A leucine near the start of the target chain is the most distinctive feature of this site: a greasy side chain on an exposed strand, gripped by both the framework and the loops of the binder. The target is a glycosyltransferase family 2 protein from Microbacteriaceae, a member of a family of enzymes that transfer sugars; the sequence here may be only one domain of it. The binder is a nanobody. Every structure here is a computed model, and every statement about binding rests on computed interface scores, not on experiment.

Target sequence: MSDPLLSVVIPVHDAAPWIGELLDSVLDQDVEAMEVLVVDDRSSDETAGIIASFRARDPRVQHLRSDAPGGAAARNTGATAARG

Starting binder sequence: QVQLQESGGGLVQAGGSLRLSCAASERISSLGLVGWFRQGPGKEREFAAAIIIKAGILYYADSVKGRFTISRDNDKNTVYLQMNSLKPDDTAVYYCAAGRSSDILLFIERRDDLYWGQGTQVTVSS

Structure prediction before any mutation:
Amino acid sequence: MSDPLLSVVIPVHDAAPWIGELLDSVLDQDVEAMEVLVVDDRSSDETAGIIASFRARDPRVQHLRSDAPGGAAARNTGATAARG
Amino acid sequence: QVQLQESGGGLVQAGGSLRLSCAASERISSLGLVGWFRQGPGKEREFAAAIIIKAGILYYADSVKGRFTISRDNDKNTVYLQMNSLKPDDTAVYYCAAGRSSDILLFIERRDDLYWGQGTQVTVSS
Repeated sequence: MSDPLLSVVIPVHDAAPWIGELLDSVLDQDVEAMEVLVVDDRSSDETAGIIASFRARDPRVQHLRSDAPGGAAARNTGATAARG
Repeated sequence: QVQLQESGGGLVQAGGSLRLSCAASERISSLGLVGWFRQGPGKEREFAAAIIIKAGILYYADSVKGRFTISRDNDKNTVYLQMNSLKPDDTAVYYCAAGRSSDILLFIERRDDLYWGQGTQVTVSS
């Protein structure tokens, strides 16, 4: 299947304590065609490194940087990127 | 027993935008998922978008990705669906739905005990 059936947008900021477990949970779902867009609101902790390890193992995972601060901006960035 | 009230539907020209609102009768923090389904003429009700309330994870169906944005206002106890670049195929009755579980597959497949709004009509003309 060339296009995803479901787009998952995860806005994050300094999410190192929980992003790995969250991505494990999302990726373990029984969804045949899914894209996962992690939208990073300028994290300064190990968030990016953890996301990179998931990207290396699962091509469904993307890492996007938010254009502006705040959770609403991260949601907008992810929704726009999901256009594909 | 959660009651959901949709608003914001109407008639819009293709390419236009609408924002739907879903006001909940109790705090949405008590819910696992809140989202939107739609039913077009002669079609089955289909999933459009949802948010896991606690985690802030957003889910979009392929048919609406990149054009629709789900969000919420914690203070107003309301979930929104911003619909941009509307097409005639988006014409449908849009239903707000909520579940106590955060299991997105159960939500999408409507195999959870979901609370439903009455629906709001969106009509997109060419």

Residues are numbered sequentially along each chain, not by an antibody scheme. The leucine is target Leu6, and in the starting model binder residues Phe47, Tyr59 and Ile108 all rest against it. Binder CDR2 and the framework after it run alongside the target strand, with backbone hydrogen bonds from Leu58 to Val9, Tyr60 to Ser7 and Asp62 to Leu5. Binder Ile57 reaches target Ile10 and Leu22, while Leu105 in CDR3 lies against target Asp30 and Val31.

The first variant carries Leu58→Phe + Ile104→Leu. Leu58, in CDR2, pairs with Val9 through its backbone and covers Val9 and Arg75 with its side chain; Ile104, in CDR3, only grazes Gln29. Under this pair, predicted affinity for the target goes down sharply, and the starting design remains the working design. The model no longer places either new side chain reliably. Phenylalanine is bulkier than leucine and may not fit beside Val9, though the pair leaves the two mutations unseparated.

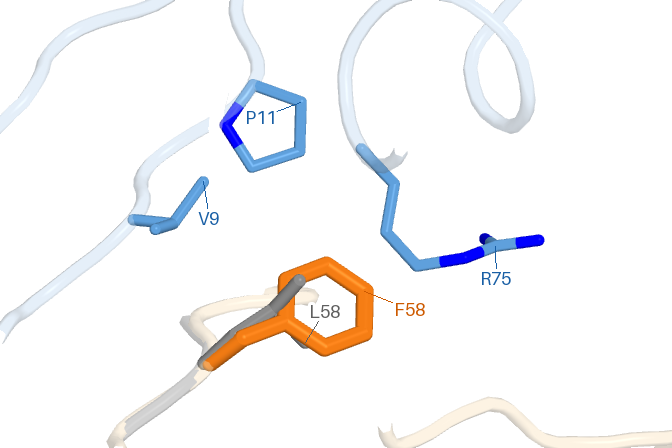
Leu58→Phe beside target Val9, Pro11 and Arg75, with the old side chain in gray, the new one in orange and the target's residues in blue. Here and below, any dashes link polar atoms that lie close in one sampled model; the discussion ignores those that don't recur across predictions.

Next comes Ile57→Val + Leu105→Val. Ile57 fills the space by target Ile10 and Leu22, and Leu105 sits against Asp30 and Val31. Following these mutations, the binder is predicted to bind the target more tightly, and both valines enter the working design. Val57 still reaches Ile10 and Leu22, so a smaller greasy side chain seems to suffice there. Val105 makes only light contact with Gln29, Asp30 and Val31, and the contacts alone don't explain the gain.

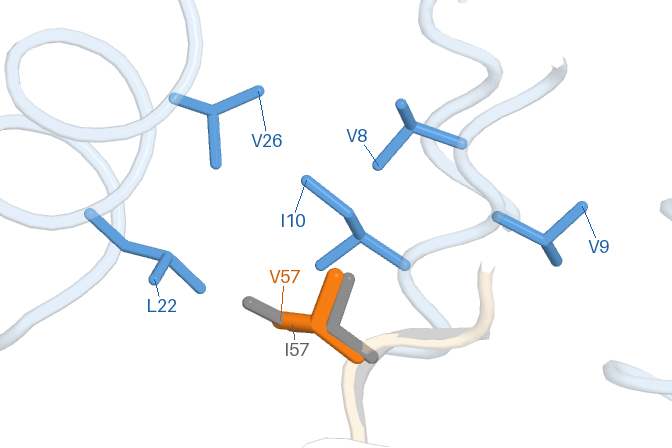
Ile57→Val among target Val8, Val9, Ile10, Leu22 and Val26.

Another variant tests CDR3 with Val105→Trp + Ile108→Met. Val105 lightly touches Gln29, Asp30 and Val31, and Ile108 leans on Leu6. Predicted binding of the target deteriorates badly, so the working design is unchanged. Neither new side chain has a trustworthy position in the model. Tryptophan's size is a plausible cause, but the methionine can't be excluded.

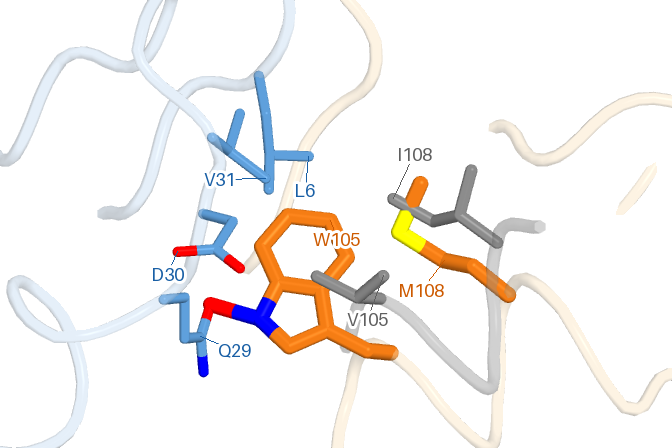
Val105→Trp and Ile108→Met near target Leu6, Gln29, Asp30 and Val31.

Tyr59→Val + Ile104→Gln changes one residue in each of two loops. Tyr59, in CDR2, lays its ring over Leu6 and Val8; Ile104 lightly touches Leu6 and Gln29. The likely effect, by prediction, is that binding gets much weaker, and neither mutation is kept. The placement of both residues becomes uncertain. Valine offers far less surface than tyrosine to cover Leu6 and Val8, and this may contribute.

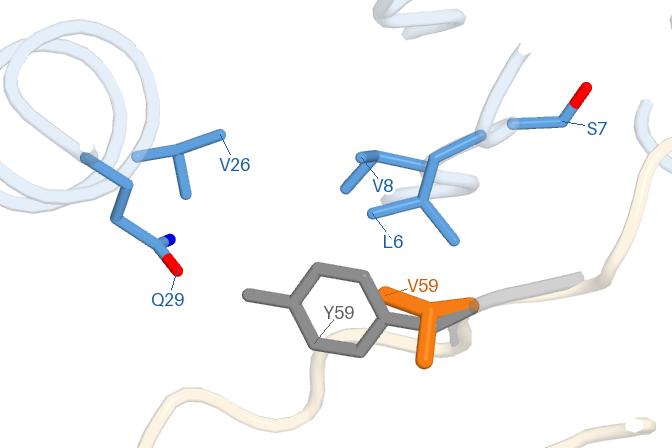
Tyr59→Val, laid onto the earlier design's pose, with target Leu6, Ser7, Val8, Val26 and Gln29.

In Val105→Leu + Arg111→Gln, Val105 again starts from its light contact with Gln29, Asp30 and Val31, while Arg111, also in CDR3, has no steady contact with the target. With both installed, the binder is predicted to prove about equivalent to the working design, which keeps Val105 and Arg111. Leu105 rests more fully on Asp30 and Val31, but Asp62 loses its side-chain contact with Leu5. Extra greasy surface at 105 seems to bring little, perhaps because Asp30 is charged.

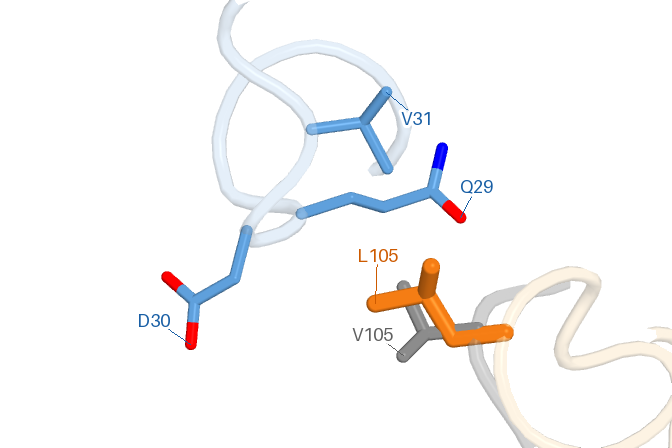
Val105→Leu facing target Gln29, Asp30 and Val31.

Gly56→Phe + Ile108→Tyr adds two aromatic rings. Gly56, in CDR2, comes just within reach of Val9 and Pro11, and Ile108 rests on Leu6. The predicted change in binding is a clear decrease, and the working design stands. Yet Phe56 lies against Arg75, and Tyr108 keeps its hold on Leu6. The contacts don't explain the loss; added bulk at 56 may carry a cost they don't show.

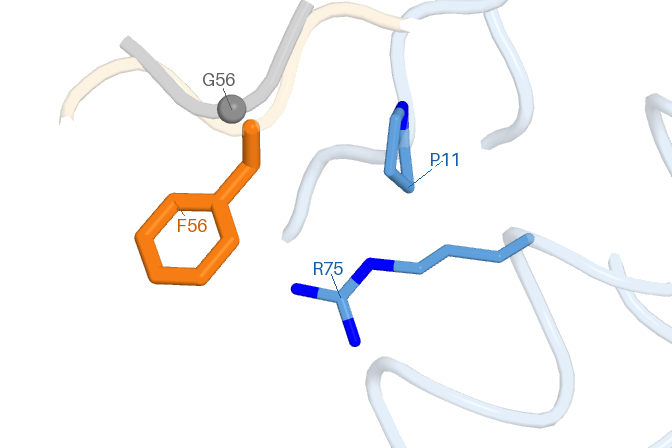
Gly56→Phe near target Pro11 and Arg75.

The next variant, Leu58→Phe + Tyr59→Glu, alters neighbors in CDR2. Leu58 provides the backbone pairing with Val9 and covers Val9 and Arg75; Tyr59 covers Leu6 and Val8. Under this pair, predicted affinity for the target falls steeply, and the working design keeps its leucine and tyrosine. Neither replacement is placed with confidence. Glutamate would set a negative charge against greasy Leu6 and Val8, a probable penalty, although Phe58 may share the blame.

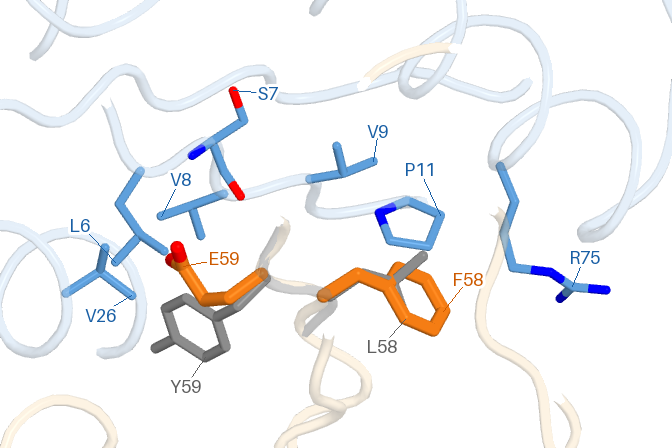
Tyr59→Glu and Leu58→Phe, laid onto the earlier design's pose, with target Leu6, Ser7, Val8, Val9, Pro11, Val26 and Arg75.

Leu58→Ile + Tyr59→Arg changes the same neighbors, with the same starting contacts: Val9 and Arg75 for Leu58, Leu6 and Val8 for Tyr59. Following these mutations, the binder is predicted to bind the target far less tightly, and neither is carried forward. Again the model gives no dependable position for either side chain. Arginine's positive charge is a poor match for Leu6 and Val8, which probably hurts, but the isoleucine's share is unknown.

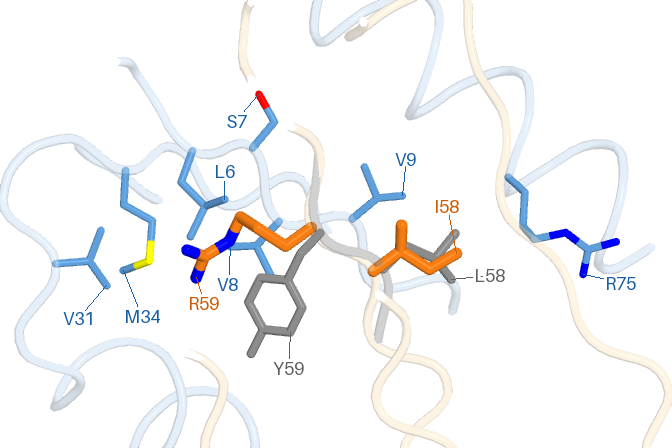
Tyr59→Arg and Leu58→Ile, laid onto the earlier design's pose, with target Leu6, Ser7, Val8, Val9, Val31, Met34 and Arg75.

A milder pair, Leu58→Ile + Tyr59→Phe, keeps both side chains greasy. The old residues again cover Val9 and Arg75, and Leu6 and Val8. Predicted binding after this change deteriorates markedly, leaving the working design as it was. Phe59 still covers Leu6 and Val8, and Ile58 retains the backbone hydrogen bond with Val9, but its side chain loses its hold on Val9 and Arg75. Isoleucine's different shape may account for that, while the loss of tyrosine's hydroxyl could also matter.

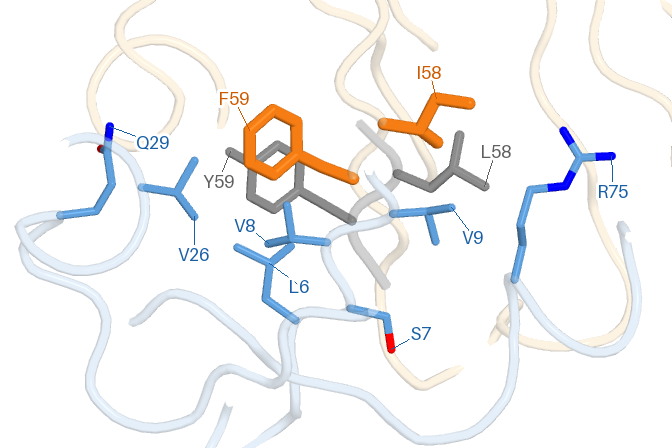
Leu58→Ile and Tyr59→Phe beside target Leu6, Ser7, Val8, Val9, Val26, Gln29 and Arg75.

Gly56→Tyr + Val57→Trp brings two large rings into CDR2. Gly56 sits lightly by Val9 and Pro11; Val57 fills the space at Ile10 and Leu22. The likely effect is that binding gets much weaker, according to the prediction, and the working design retains Gly56 and Val57. The model can't settle either ring. Both replacements are much larger than the originals, so crowding is a reasonable suspicion, without showing which one matters more.

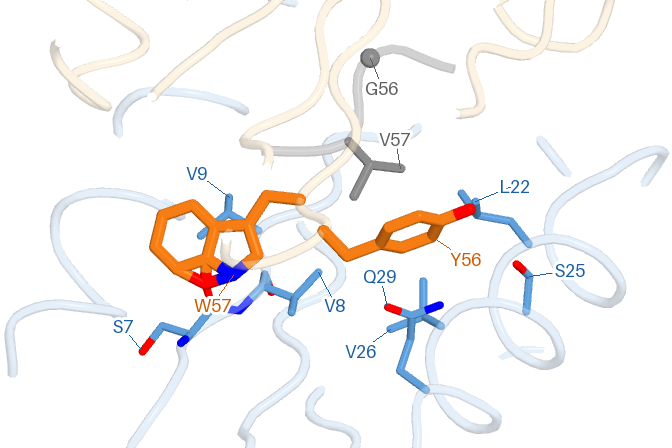
Val57→Trp and Gly56→Tyr near target Ser7, Val8, Val9, Leu22, Ser25, Val26 and Gln29.

Asp103→Asn + Val105→Lys changes the charge of CDR3. Asp103 has no steady contact with the target, and Val105 only skims Gln29, Asp30 and Val31. With both installed, the binder is predicted to prove superior, and the working design now carries Asn103 and Lys105. Lys105 forms a salt bridge with Asp30, and its side chain also hydrogen-bonds to that residue's backbone. Ile104 settles on Leu6 as well. Opposite charges at 105 and Asp30 offer a natural explanation, though Asn103, still without steady contact, may contribute.

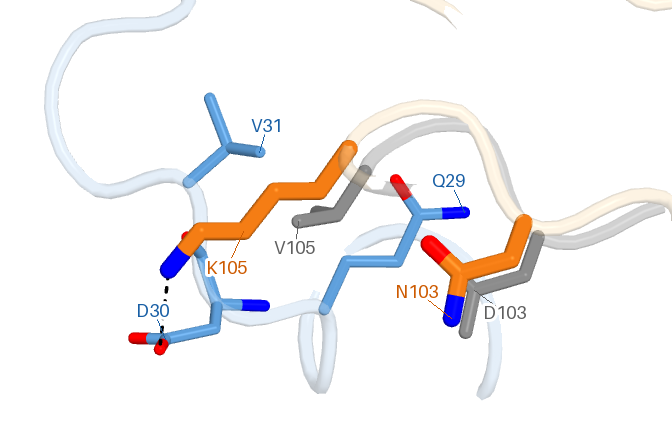
Val105→Lys and Asp103→Asn near target Gln29, Asp30 and Val31.

Ala55→Ile + Tyr59→Glu returns to CDR2. Ala55 is only marginally in contact with Leu22; Tyr59 covers Leu6 and Val8 and now hydrogen-bonds to Gln29. The predicted change in binding is a large decrease, and neither mutation is adopted. Both new residues lack a reliable position. A negative charge facing Leu6 and Val8 is again a likely problem, but the larger side chain at 55 can't be cleared.

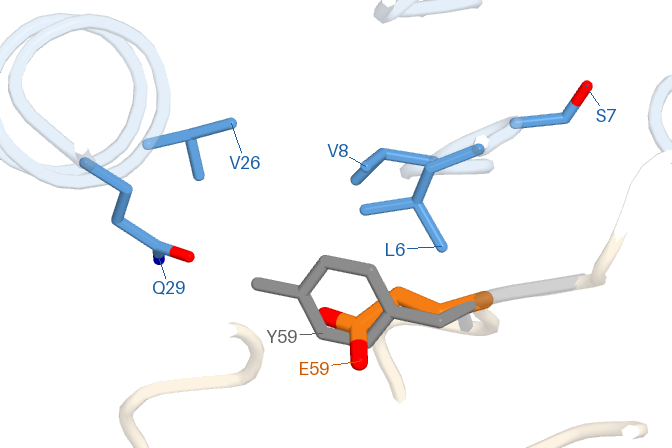
Tyr59→Glu beside target Leu6, Ser7, Val8, Val26 and Gln29.

In Val57→His + Leu58→Met, Val57 starts against Ile10 and Leu22, and Leu58 starts with its Val9 backbone pairing and its cover of Val9 and Arg75. Under this pair, predicted affinity for the target drops heavily, so Val57 and Leu58 remain. His57 keeps Ile10 but loses Leu22. Met58 preserves the backbone pairing and reaches Val9 and Pro11, but not Arg75. Tyr59 and Ile104 also lose their contact with Leu6. Histidine's polarity suits the greasy pair Ile10 and Leu22 poorly, a possible cause that this variant can't isolate.

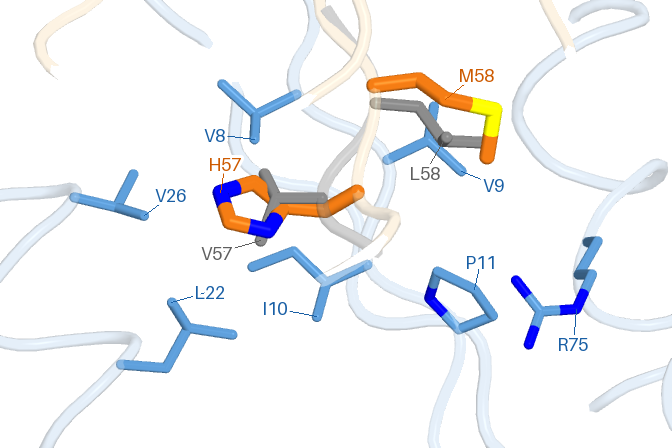
Val57→His and Leu58→Met among target Val8, Val9, Ile10, Pro11, Leu22, Val26 and Arg75.

Gly56→Phe + Ile104→Leu combines a CDR2 and a CDR3 change. Gly56 is loosely near Val9 and Pro11, and Ile104 lies on Leu6. Following these mutations, the binder is predicted to bind the target much less tightly, and the working design doesn't change. Phe56 gains Pro11 and Arg75, while Leu104 stays on Leu6 and its backbone hydrogen-bonds to Gln29. These contacts look favorable, so they don't explain the loss.

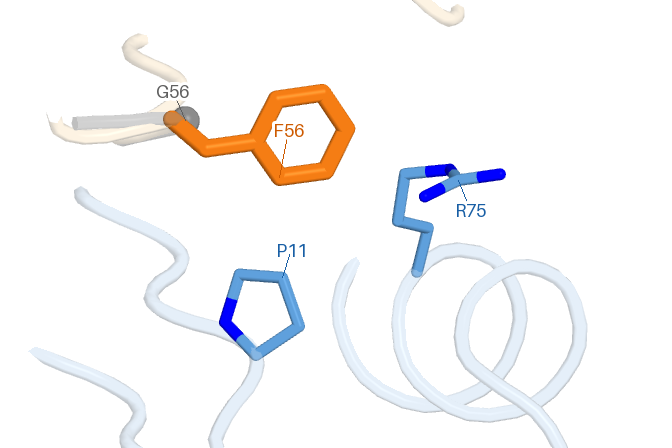
Gly56→Phe near target Pro11 and Arg75.

Ile52→His + Leu58→Met follows. Ile52, in CDR2, has no steady contact with the target; Leu58 pairs with Val9 and covers Val9 and Arg75. Predicted binding of the target improves clearly, and His52 and Met58 join the working design. Met58 keeps all those contacts and adds Pro11, perhaps because its side chain is long and flexible. His52 still has no steady contact, so any contribution from it is unexplained.

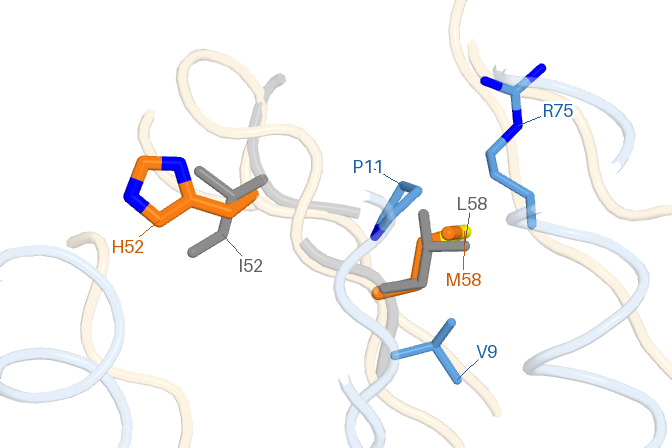
Leu58→Met and Ile52→His near target Val9, Pro11 and Arg75.

Met58→Leu + Lys105→Phe alters both sides of the site. Met58 pairs with Val9 and spans Val9, Pro11 and Arg75; Lys105 holds Asp30 by salt bridge and hydrogen bond. The likely effect is that binding gets weaker by a plain margin, as predicted, and Met58 and Lys105 stay. Leu58 gives up Pro11, and Phe105 lies against Asp30 and Val31 without the charge pairing. An uncharged ring can't replace a salt bridge, a probable part of the loss.

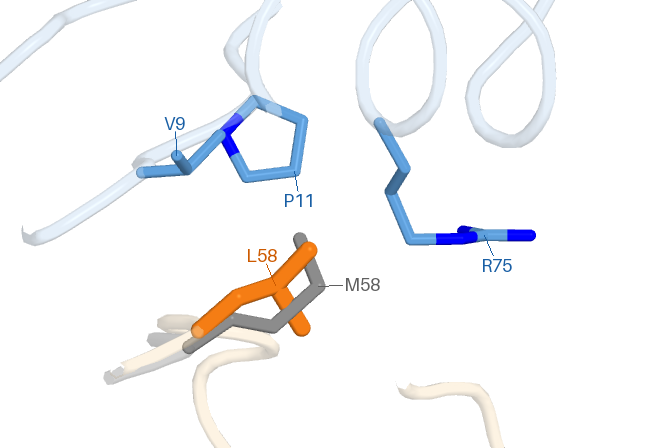
Met58→Leu near target Val9, Pro11 and Arg75.

Tyr59→Glu + Ile108→Tyr comes next. Tyr59 covers Leu6 and Val8 and hydrogen-bonds to Gln29, while Ile108 now meets Leu6 only lightly. With both installed, the binder is predicted to prove far inferior, and the working design is retained. Tyr108 gains a hydrogen bond to Asp3 and contacts with Asp3, Pro4 and Leu6. Glu59, however, keeps only Val8, and Ile104 loses both Leu6 and its backbone hydrogen bond to Gln29. The charge at 59 may outweigh what Tyr108 gains.

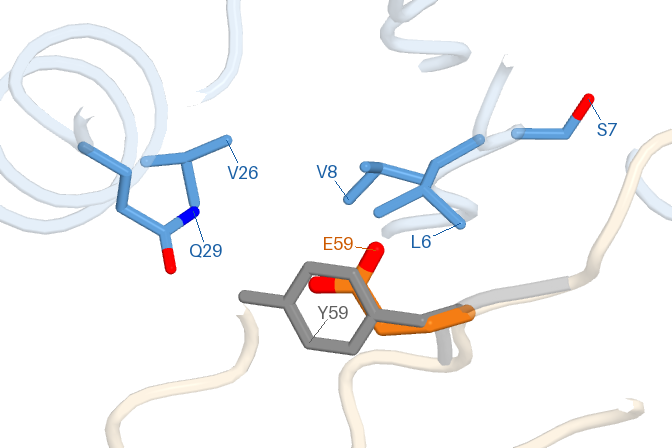
Tyr59→Glu beside target Leu6, Ser7, Val8, Val26 and Gln29.

Tyr59→Glu + Ser102→Thr pairs the same CDR2 mutation with a small CDR3 change. Tyr59 has the contacts just described, and Ser102 brushes Gln29. The predicted change in binding is a large decrease, and neither mutation is kept. Thr102 touches Gln29 as lightly as serine did. Glu59 still lies over Leu6 and Val8 but loses the hydrogen bond to Gln29. Since the change at 102 is so slight, suspicion falls on the charge at 59, without proof.

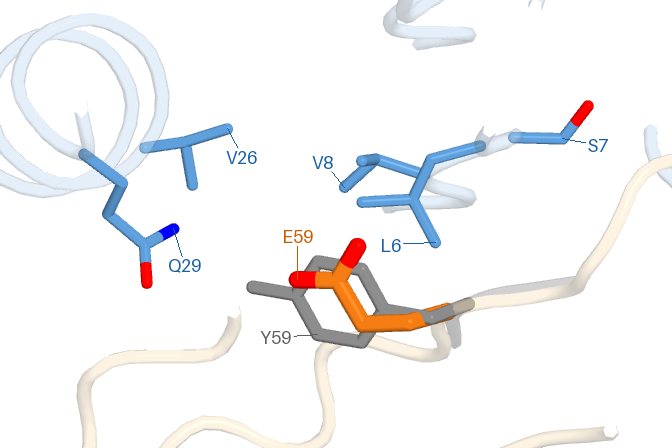
Tyr59→Glu with target Leu6, Ser7, Val8, Val26 and Gln29.

Val57→Tyr + Tyr59→Thr moves the aromatic ring along CDR2. Val57 nestles among Ile10, Leu22 and Val26; Tyr59 covers Leu6 and Val8 and hydrogen-bonds to Gln29. Under this pair, predicted affinity for the target goes down plainly, and the working design holds. Tyr57 keeps its old neighbors and adds Val8 and a hydrogen bond to Gln29. Thr59 still reaches Leu6 and Val8 but lacks the Gln29 bond. Asn103 gains Gln29, while Lys65 loses Ser7 and Ile104 loses Leu6. A ring at 57 doesn't appear to compensate for its absence at 59.

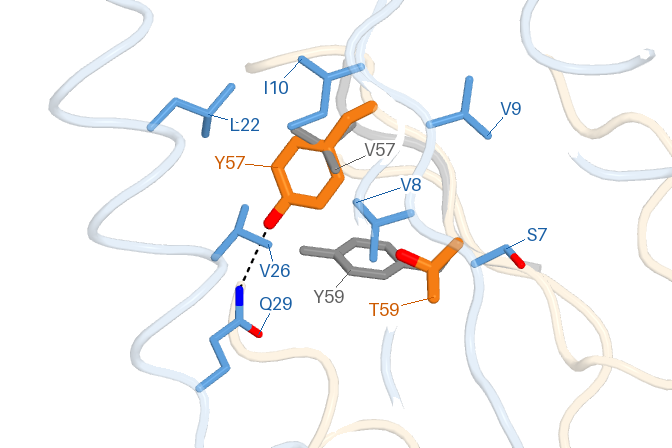
Val57→Tyr and Tyr59→Thr among target Ser7, Val8, Val9, Ile10, Leu22, Val26 and Gln29.

The best design of the series is therefore the one carrying His52, Val57, Met58, Asn103 and Lys105, predicted to bind far better than the starting nanobody.

Final binder sequence: QVQLQESGGGLVQAGGSLRLSCAASERISSLGLVGWFRQGPGKEREFAAAIHIKAGVMYYADSVKGRFTISRDNDKNTVYLQMNSLKPDDTAVYYCAAGRSSNIKLFIERRDDLYWGQGTQVTVSS

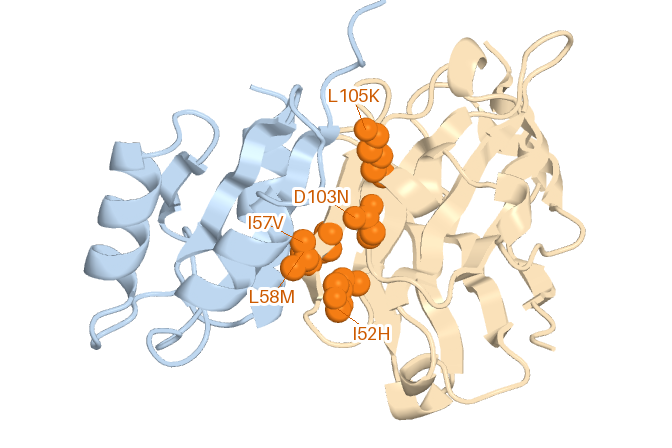
The whole final complex, with the target in pale blue, the binder in pale orange and the side chains that differ from the start as orange spheres.

What this target wants, as far as the predictions go, is a binder strand laid along its own, anchored by backbone pairing at Leu5, Ser7 and Val9 and completed by well-matched side chains. Position 57 favors a compact greasy residue: valine serves well against Ile10, Leu22 and Val26, while histidine, tyrosine and tryptophan all appear in weaker variants. Position 58 favors a flexible, unbranched greasy chain such as methionine, which can span Val9, Pro11 and Arg75; phenylalanine and isoleucine appear only in variants with large losses. Position 59 favors tyrosine, which covers Leu6 and Val8 and can bond to Gln29. Every replacement there accompanies a loss, and charged ones are best avoided. Position 105 favors lysine, whose positive charge answers Asp30; leucine is no better than valine, and large rings appear only in weaker variants.

Gly56 is best left alone, since both aromatic replacements tried there come with losses. Ile104 also merits keeping for its contacts with Leu6 and Gln29, although its mutations were never tested alone. In the framework, Phe47 supports Leu6, Lys65 forms a salt bridge with Glu35, and Gly66 pairs with the backbone of Ala79; none of these was varied. Because mutations came in pairs throughout, these preferences are inferences, strongest where several different partners give the same result, as with glutamate at 59.